Q: What is the target?

A: It is a HicB-like antitoxin from a Eubacteriales toxin-antitoxin system, possibly just one domain of the protein.

Q: The starting sequences follow.

Target: MSLKEYMELPYSMSIIPDTVEGGFTVIFPELPGCMTCGDTIEEAVEMAMDAKKCWLEDAIEMGKKIPLP

Binder, a 92-residue minibinder: MKLEARGRRKNKADVVVDEDRVVFLFYLDDETVRVEVPLEELEEVMRNPGEEVVLRGKDRIIVSLYYDEDDDVVVHVSVKKKFRVFTFREEN

Predicted complex (target, then binder):
Amino acid sequence: MSLKEYMELPYSMSIIPDTVEGGFTVIFPELPGCMTCGDTIEEAVEMAMDAKKCWLEDAIEMGKKIPLP
Amino acid sequence: MKLEARGRRKNKADVVVDEDRVVFLFYLDDETVRVEVPLEELEEVMRNPGEEVVLRGKDRIIVSLYYDEDDDVVVHVSVKKKFRVFTFREEN
Repeated sequence: MSLKEYMELPYSMSIIPDTVEGGFTVIFPELPGCMTCGDTIEEAVEMAMDAKKCWLEDAIEMGKKIPLP
Repeated sequence: MKLEARGRRKNKADVVVDEDRVVFLFYLDDETVRVEVPLEELEEVMRNPGEEVVLRGKDRIIVSLYYDEDDDVVVHVSVKKKFRVFTFREEN
């Protein structure tokens, strides 16, 4: 399965307000370690989509097993 | 214990095992992220494959450690506007 095909799969996204430092954390619970944060929801989600792409690229190149949603 | 960086970003990280600590240096273009982990904590990660450990630092730094089924230590580093994946393996 290609990067493009993985990016089209419906991986879950959790958006969590950070009440201590402000801003938001975004996590893909099905992709271990794939999490980011930003000052606004829009920024944090934008960063999360980049992180998802990077996570998948690395896993594909290294021949790792990729969880499905 | 002795760890070796591998994969596409092997030249973008250094790892040194001190007496009872592991020190990672991650080179992310304009900045270097230093992460110190007690050796016992890394060994616990390696004894529990599939269990992620998350470390939060200052300035929105998030570091995740994970031991996978291929015997790699996978480290995810999130900083402002960047996310990178680093892979290490224990040398025998």

Where do they meet?

A: The binder's strands and loops cover a target stretch from Pro32 to Asp39, a helical face including Ala51, Trp55, Asp58 and Met62, and a loop bearing Lys64. All structures and binding effects discussed here come from prediction rather than measurement.

Q: What does I62A+Y66F do to the binder?

A: Predicted binding is reduced. Ile62, on a strand, rests against the target's Met35, which alanine hardly reaches. Phenylalanine also fails to keep Tyr66's contact with target Pro32. Lost nonpolar contact is a plausible cause, though neither change is isolated.

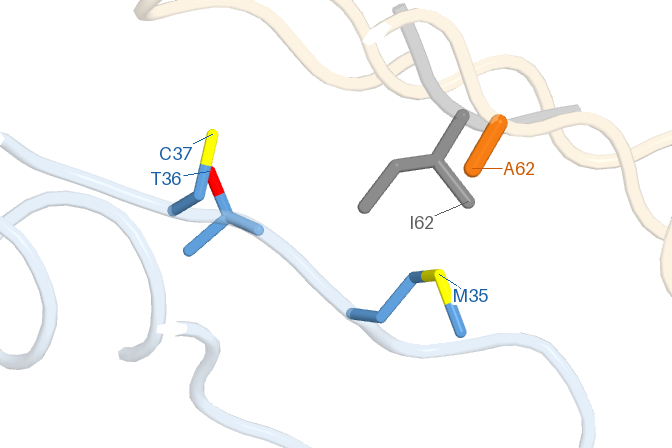
I62A beside target Met35, Thr36 and Cys37, with the old side chain gray, the new one orange and target residues blue. Throughout, dashed lines are the polar contacts of just the one model drawn; only those that persist from model to model count as bonds in the text.

Q: And E52W+R60V+S64N+F83L?

A: This mutant is predicted to be very harmful, and it has no reliable placement on the target. In the parent, Glu52 hydrogen-bonds to the backbone of target Gly33, Arg60 pairs with target Asp39, and Phe83 nestles among target Gly33, Cys34, Ala51, Cys54 and Trp55. Disturbing these together may be too much.

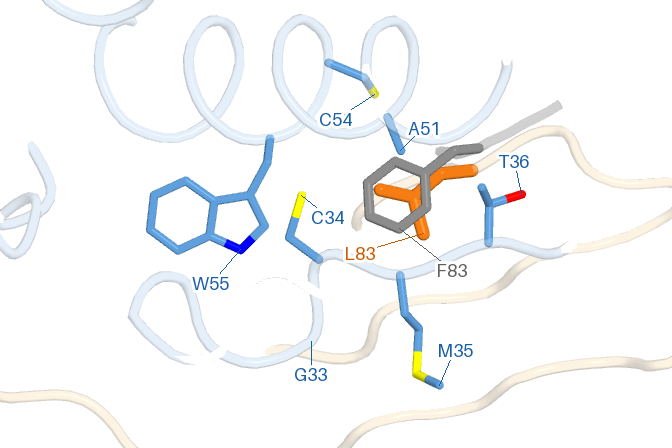
F83L with target Gly33, Cys34, Ala51, Cys54 and Trp55.

Q: What about Y66T+D70W+K81R+V85M?

A: The modelled interface deteriorates sharply. Arg81 gains salt bridges to target Glu43 and Glu46, but Trp70 replaces a salt bridge to target Lys64 with packing, and Thr66 leaves target Pro32. The binder's His76 and Ser78 also lose hydrogen bonds to the target backbone. New charge pairs apparently cannot offset the combined disruption.

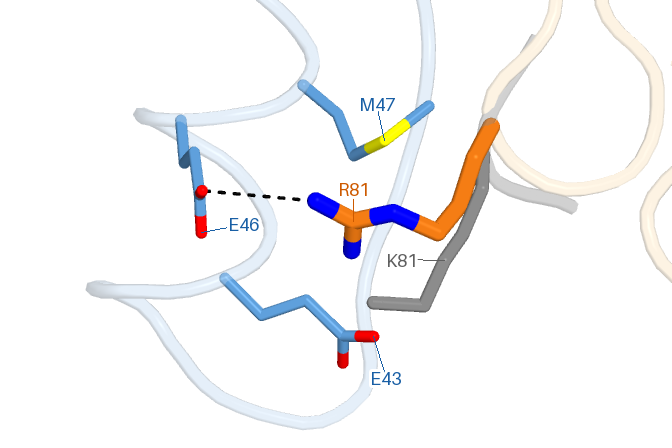
K81R with target Glu43, Glu46 and Met47.

Q: How does R60M+D70M fare?

A: Predicted binding is essentially unchanged. Both loop positions give up salt bridges, but Met60 lies along target Cys37, Gly38 and Asp39, and Met70 against target Lys64. The binder's Lys80 now pairs with that Asp39. Flexible nonpolar chains and a substitute charge pair may compensate. The parent stays.

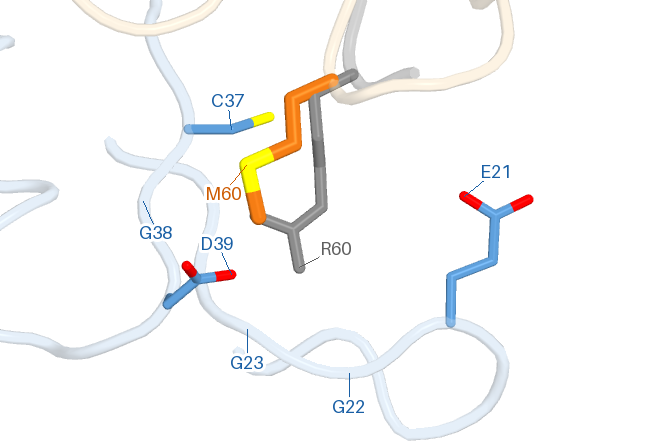
R60M with target Gly22, Cys37, Gly38 and Asp39.

Q: What happens with R56Y+E69T+K81R+T87A?

A: The set is predicted to be harmless, with no gain to carry forward. Tyr56 loses the hydrogen bond to target Thr25, while Arg81 and Ala87 only graze target Met47 and Met62, respectively. These contacts seem dispensable, or are offset by new packing of binder Arg60 and Ile62 against target Gly38 and Thr36.

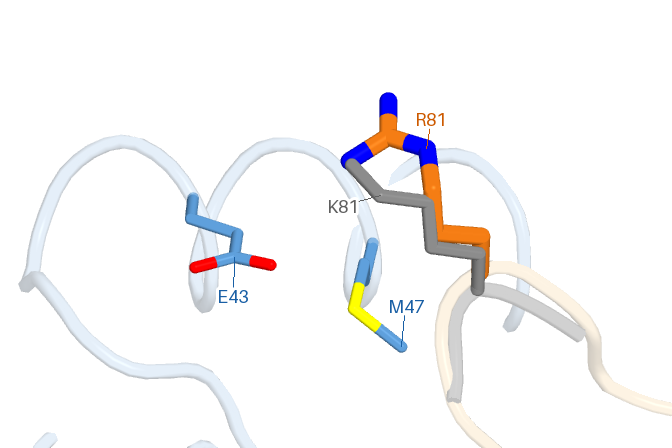
K81R with target Glu43 and Met47.

Q: And S64T+H76N?

A: Predicted binding is improved, and this mutant becomes the parent. The binder's Ser64 only brushes target Gly33, whereas threonine, with its extra methyl group, sits against both Gly33 and Met35. On the neighboring strand, Asn76 keeps touching that glycine but gives up histidine's hydrogen bonds to target Pro32 and Trp55. A closer fit may outweigh those bonds, though either change could be responsible.

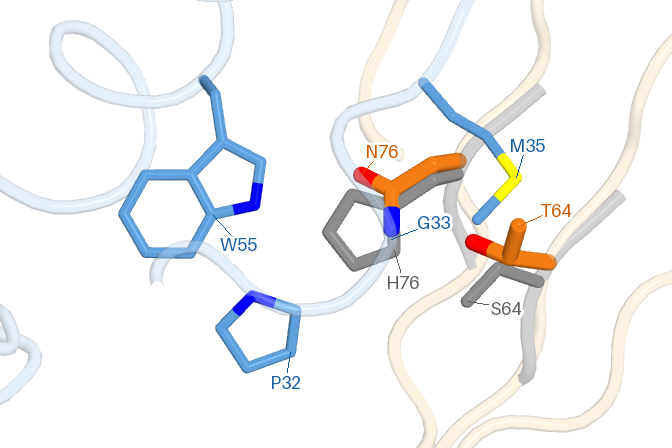
H76N and S64T with target Pro32, Gly33, Met35 and Trp55.

Q: What does D68N+D70E+N76L+V79P do?

A: Predicted binding is greatly reduced, and the complex is too uncertain to read new contacts from. Asn68 removes a charge that paired with target Lys64, and Leu76 puts a nonpolar group beside target Gly33. Pro79 lacks a backbone NH and may distort its strand.

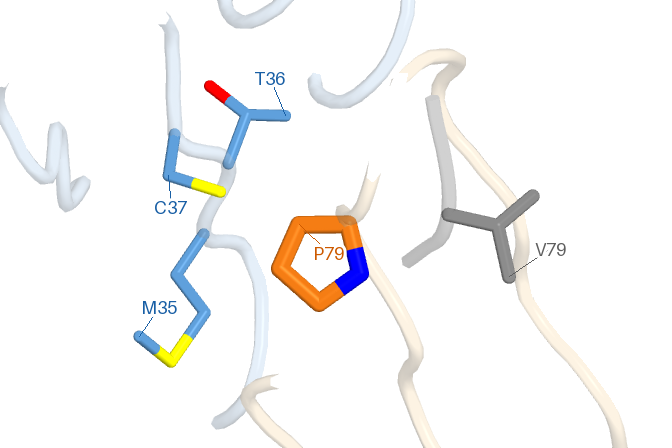
V79P with target Met35, Thr36 and Cys37.

Q: How about D68K+D70S+N76Q+R84Y?

A: The modelled interface deteriorates severely, leaving no trustworthy arrangement. The parent's Asp68 and Asp70 both pair with target Lys64. Reversing one charge and removing the other could turn attraction into repulsion, although the other changes may contribute.

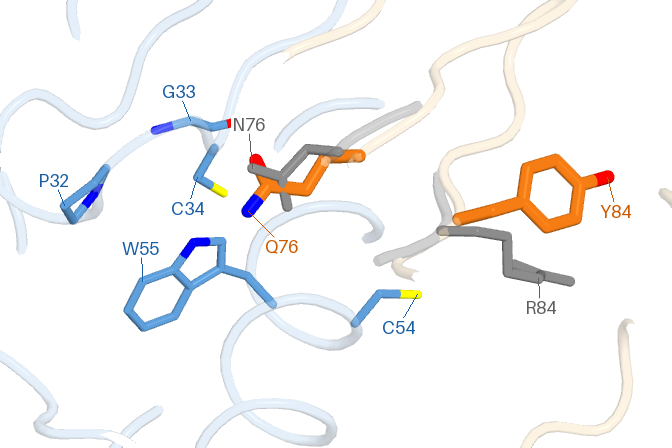
N76Q and R84Y with target Pro32, Gly33, Cys54 and Trp55.

Q: What is the effect of R60E+E69Y?

A: It is predicted to be strongly harmful. Glu60 still touches target Cys37, but places a negative charge near target Asp39, arginine's former partner. Since the mutant with neutral methionine here is tolerated, repulsion seems likelier than a mere missing salt bridge. Tyr69 finds no lasting contact, and binder Asp70 loses its pairing with target Lys64.

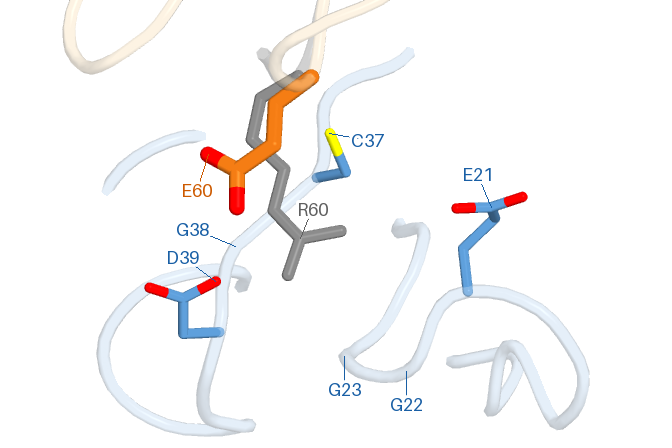
R60E with target Gly22, Cys37 and Asp39.

Q: And Y66N+K81R?

A: Predicted binding is about unchanged, so the parent stays. Asn66 lets go of target Pro32, as does binder Glu52, while Arg81 keeps contact with target Met47 and adds a salt bridge to Glu43. Either the effects cancel or neither matters much.

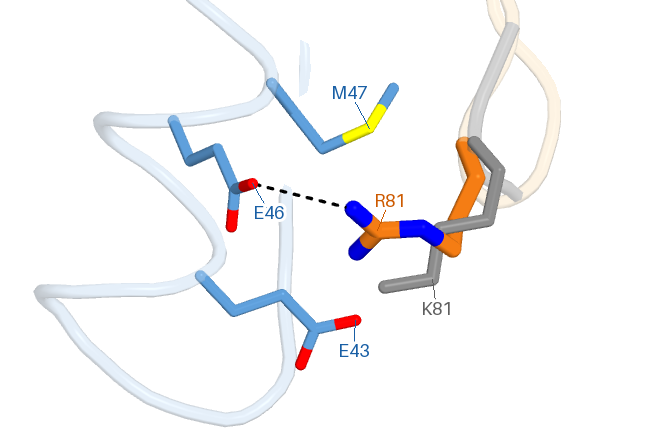
K81R with target Glu43, Glu46 and Met47.

Q: How does R60K+I62F+D70S+K81T compare?

A: Predicted binding is much reduced. Lys60 stays positive but contacts target Glu21 and loses the pairing with Asp39. Phe62 retains target Met35 and Cys37 but loses Thr36, suggesting that a ring fits less well than isoleucine. Ser70 and Thr81 scarcely reach target Lys64 and Met47, respectively.

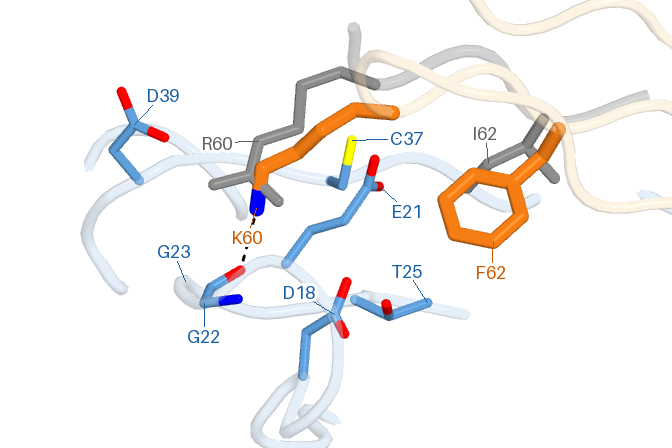
R60K and I62F with target Glu21, Gly22, Cys37 and Asp39.

Q: What about R6W+V85T?

A: This pair is predicted to be harmless, and the parent is kept. Trp6 removes a positive charge near target Lys64 but largely loses contact with target Met62. Thr85, shaped much like valine, still rests against target Asp58, which may explain the tolerance.

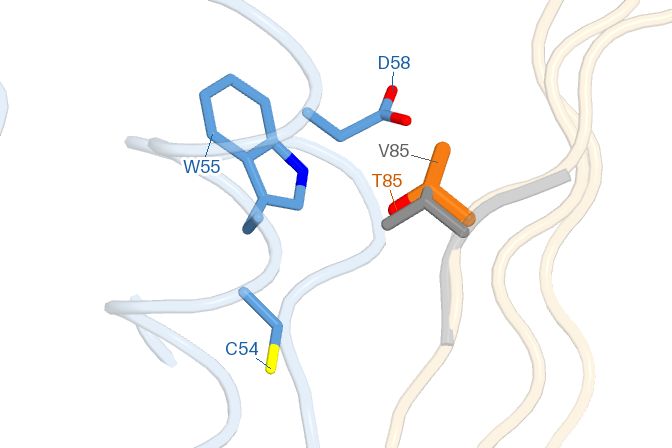
V85T with target Cys54, Trp55 and Asp58.

Q: What comes of R6E+I62A+D72V+F83Y?

A: The modelled interface deteriorates markedly. Ala62 withdraws from target Met35, Thr36 and Cys37, and Val72 cannot form a salt bridge with target Lys64. Tyr83 hydrogen-bonds to the backbone of target Gly33 but loses Cys34 and Trp55, while Glu6 hardly meets target Met62. Both packing and charge pairing suffer, so the cause may be shared.

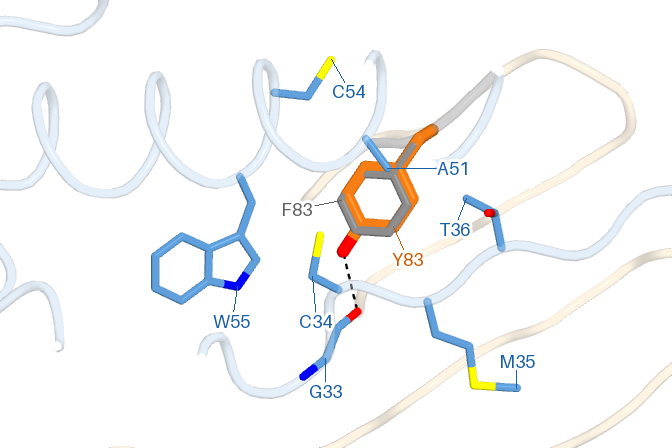
F83Y with target Gly33, Cys34, Ala51, Cys54 and Trp55.

Q: And D68H+K80L?

A: Predicted binding is sharply reduced. His68 touches target Lys64 without a salt bridge, and the binder's Asp70 and Asp72 lose theirs too. Lys80 had only marginal contact with target Met47, which leucine drops. This suggests that Asp68 helps organize the acidic cluster, though it is not changed alone.

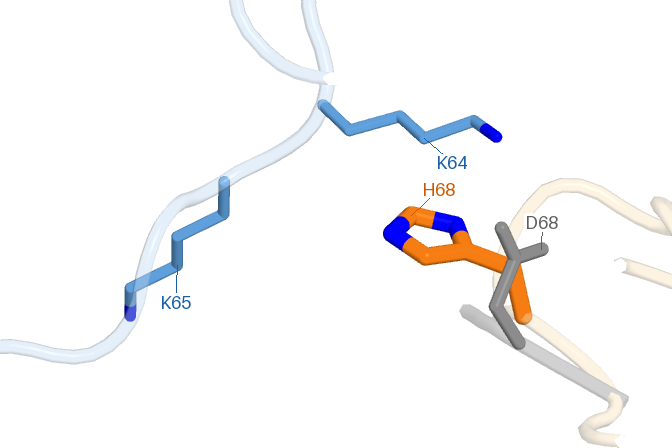
D68H with target Lys64 and Lys65.

Q: What does I62Q+D70S+K80E+V85R do?

A: It is predicted to be highly harmful, with no dependable binding position. Gln62 brings a polar group to the patch around target Met35, Ser70 removes a partner for target Lys64, and Glu80 reverses a loop charge. Arg85 might complement target Asp58, but nothing shows that it does.

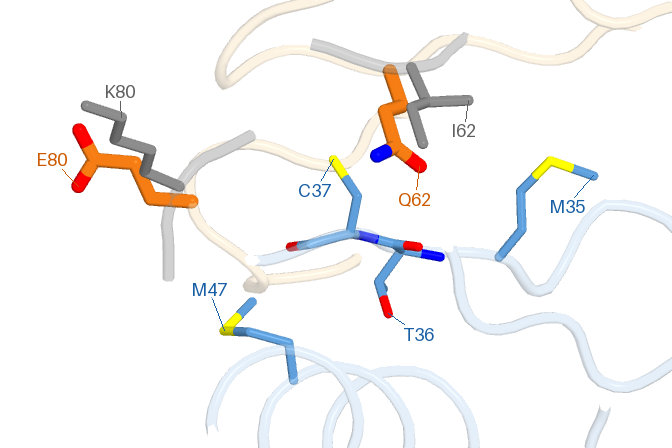
I62Q and K80E, laid onto the parent's pose, with target Met35, Thr36, Cys37 and Met47.

Q: How does R8P+D18G+L25I+K81G fare?

A: The modelled interface improves, and this becomes the parent. Pro8 trades a salt bridge to target Glu61 for packing against Glu61 and Met62. Gly81 leaves target Met47 and makes a backbone hydrogen bond to target Thr36, which binder Ser78 now hydrogen-bonds to as well. Glycine's flexibility may let the loop settle closer. The binder's Gly18 and Ile25 make no consistent target contact, and no single change can be credited.

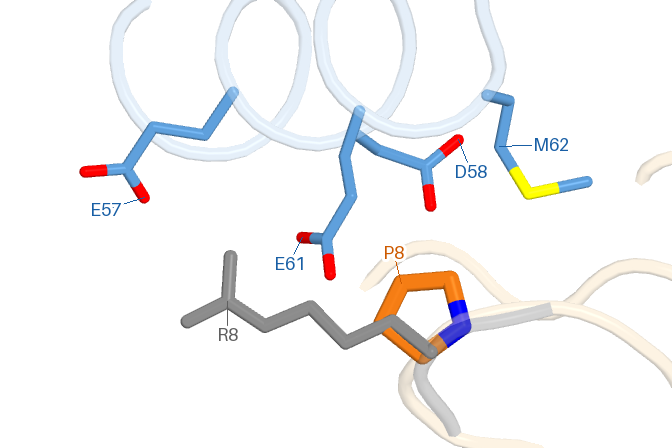
R8P with target Asp58, Glu61 and Met62.

Q: What about R60I+F83I?

A: Predicted binding is heavily reduced, and the binder's placement becomes uncertain. Ile60 cannot pair with target Asp39, and Ile83 replaces the flat ring lying among target Gly33, Cys34, Ala51 and Trp55. Given the earlier tolerance of Met60, losing the ring is a reasonable suspect, but branching at position 60 could also matter.

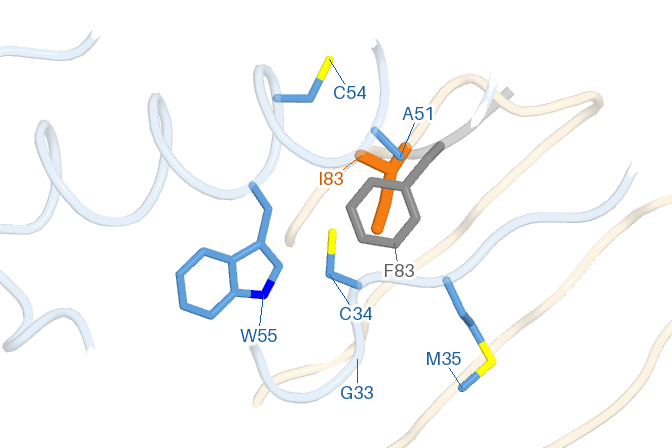
F83I with target Gly33, Cys34, Ala51 and Trp55.

Q: And D59E+R60Q+F83Y+V85P?

A: The modelled interface deteriorates greatly. Glu59 keeps its backbone hydrogen bond to target Glu21, and Tyr83 keeps phenylalanine's contacts. Gln60, however, offers target Asp39 only a hydrogen bond, and Pro85 loses target Trp55. Binder Glu52 and Val54 also leave the target's Pro32 to Met35 stretch, perhaps because proline distorts the sheet.

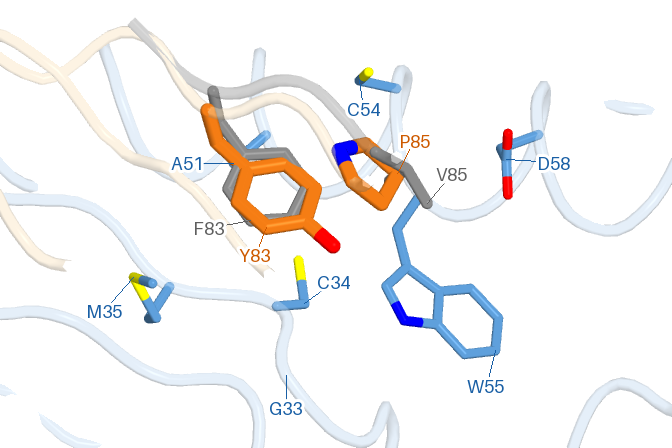
F83Y and V85P with target Gly33, Cys34, Ala51, Trp55 and Asp58.

Q: Which design is best overall?

A: It is the one combining S64T+H76N with R8P+D18G+L25I+K81G. Its interface is confidently modelled, and its predicted binding is improved over the start.

Its sequence is: MKLEARGPRKNKADVVVGEDRVVFIFYLDDETVRVEVPLEELEEVMRNPGEEVVLRGKDRIIVTLYYDEDDDVVVNVSVKGKFRVFTFREEN

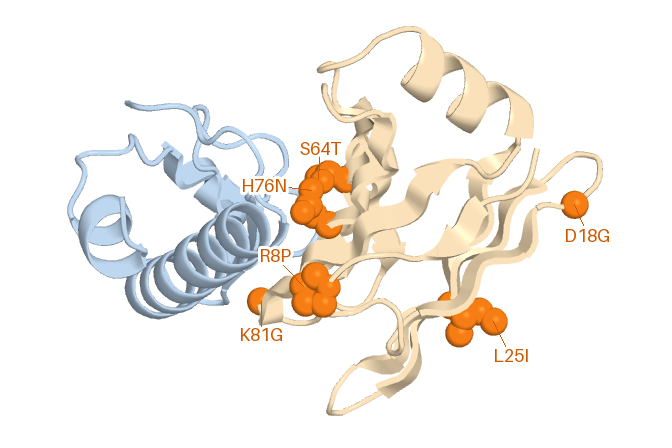
The final complex, with the target pale blue, the binder pale orange and side chains that differ from the start as orange spheres.

Q: What does this target want from a binder?

A: The predictions favor a close fit along the target's Gly33 to Cys37, supplied by branched Val54, Ile62 and Thr64, with compact Asn76 alongside and Ser78 and Gly81 hydrogen-bonding to target Thr36. Against the helical face, they favor the nonpolar ring of Phe83 near target Ala51 and Trp55, a small branched side chain at binder position 85, and Pro8 beside target Glu61 and Met62.

They also favor complementary charge: an acidic cluster, especially Asp68, around target Lys64, and Arg60 near target Asp39, although methionine is tolerated at binder positions 60 and 70 together. Tyr66 and Lys81 appear replaceable.

Because the changes come in groups, individual preferences remain inferences. The predictions argue against replacing Ile62 or Phe83, introducing proline at strand positions 79 or 85, and putting an acid at position 60 or a base at position 68, where each would face a like charge on the target.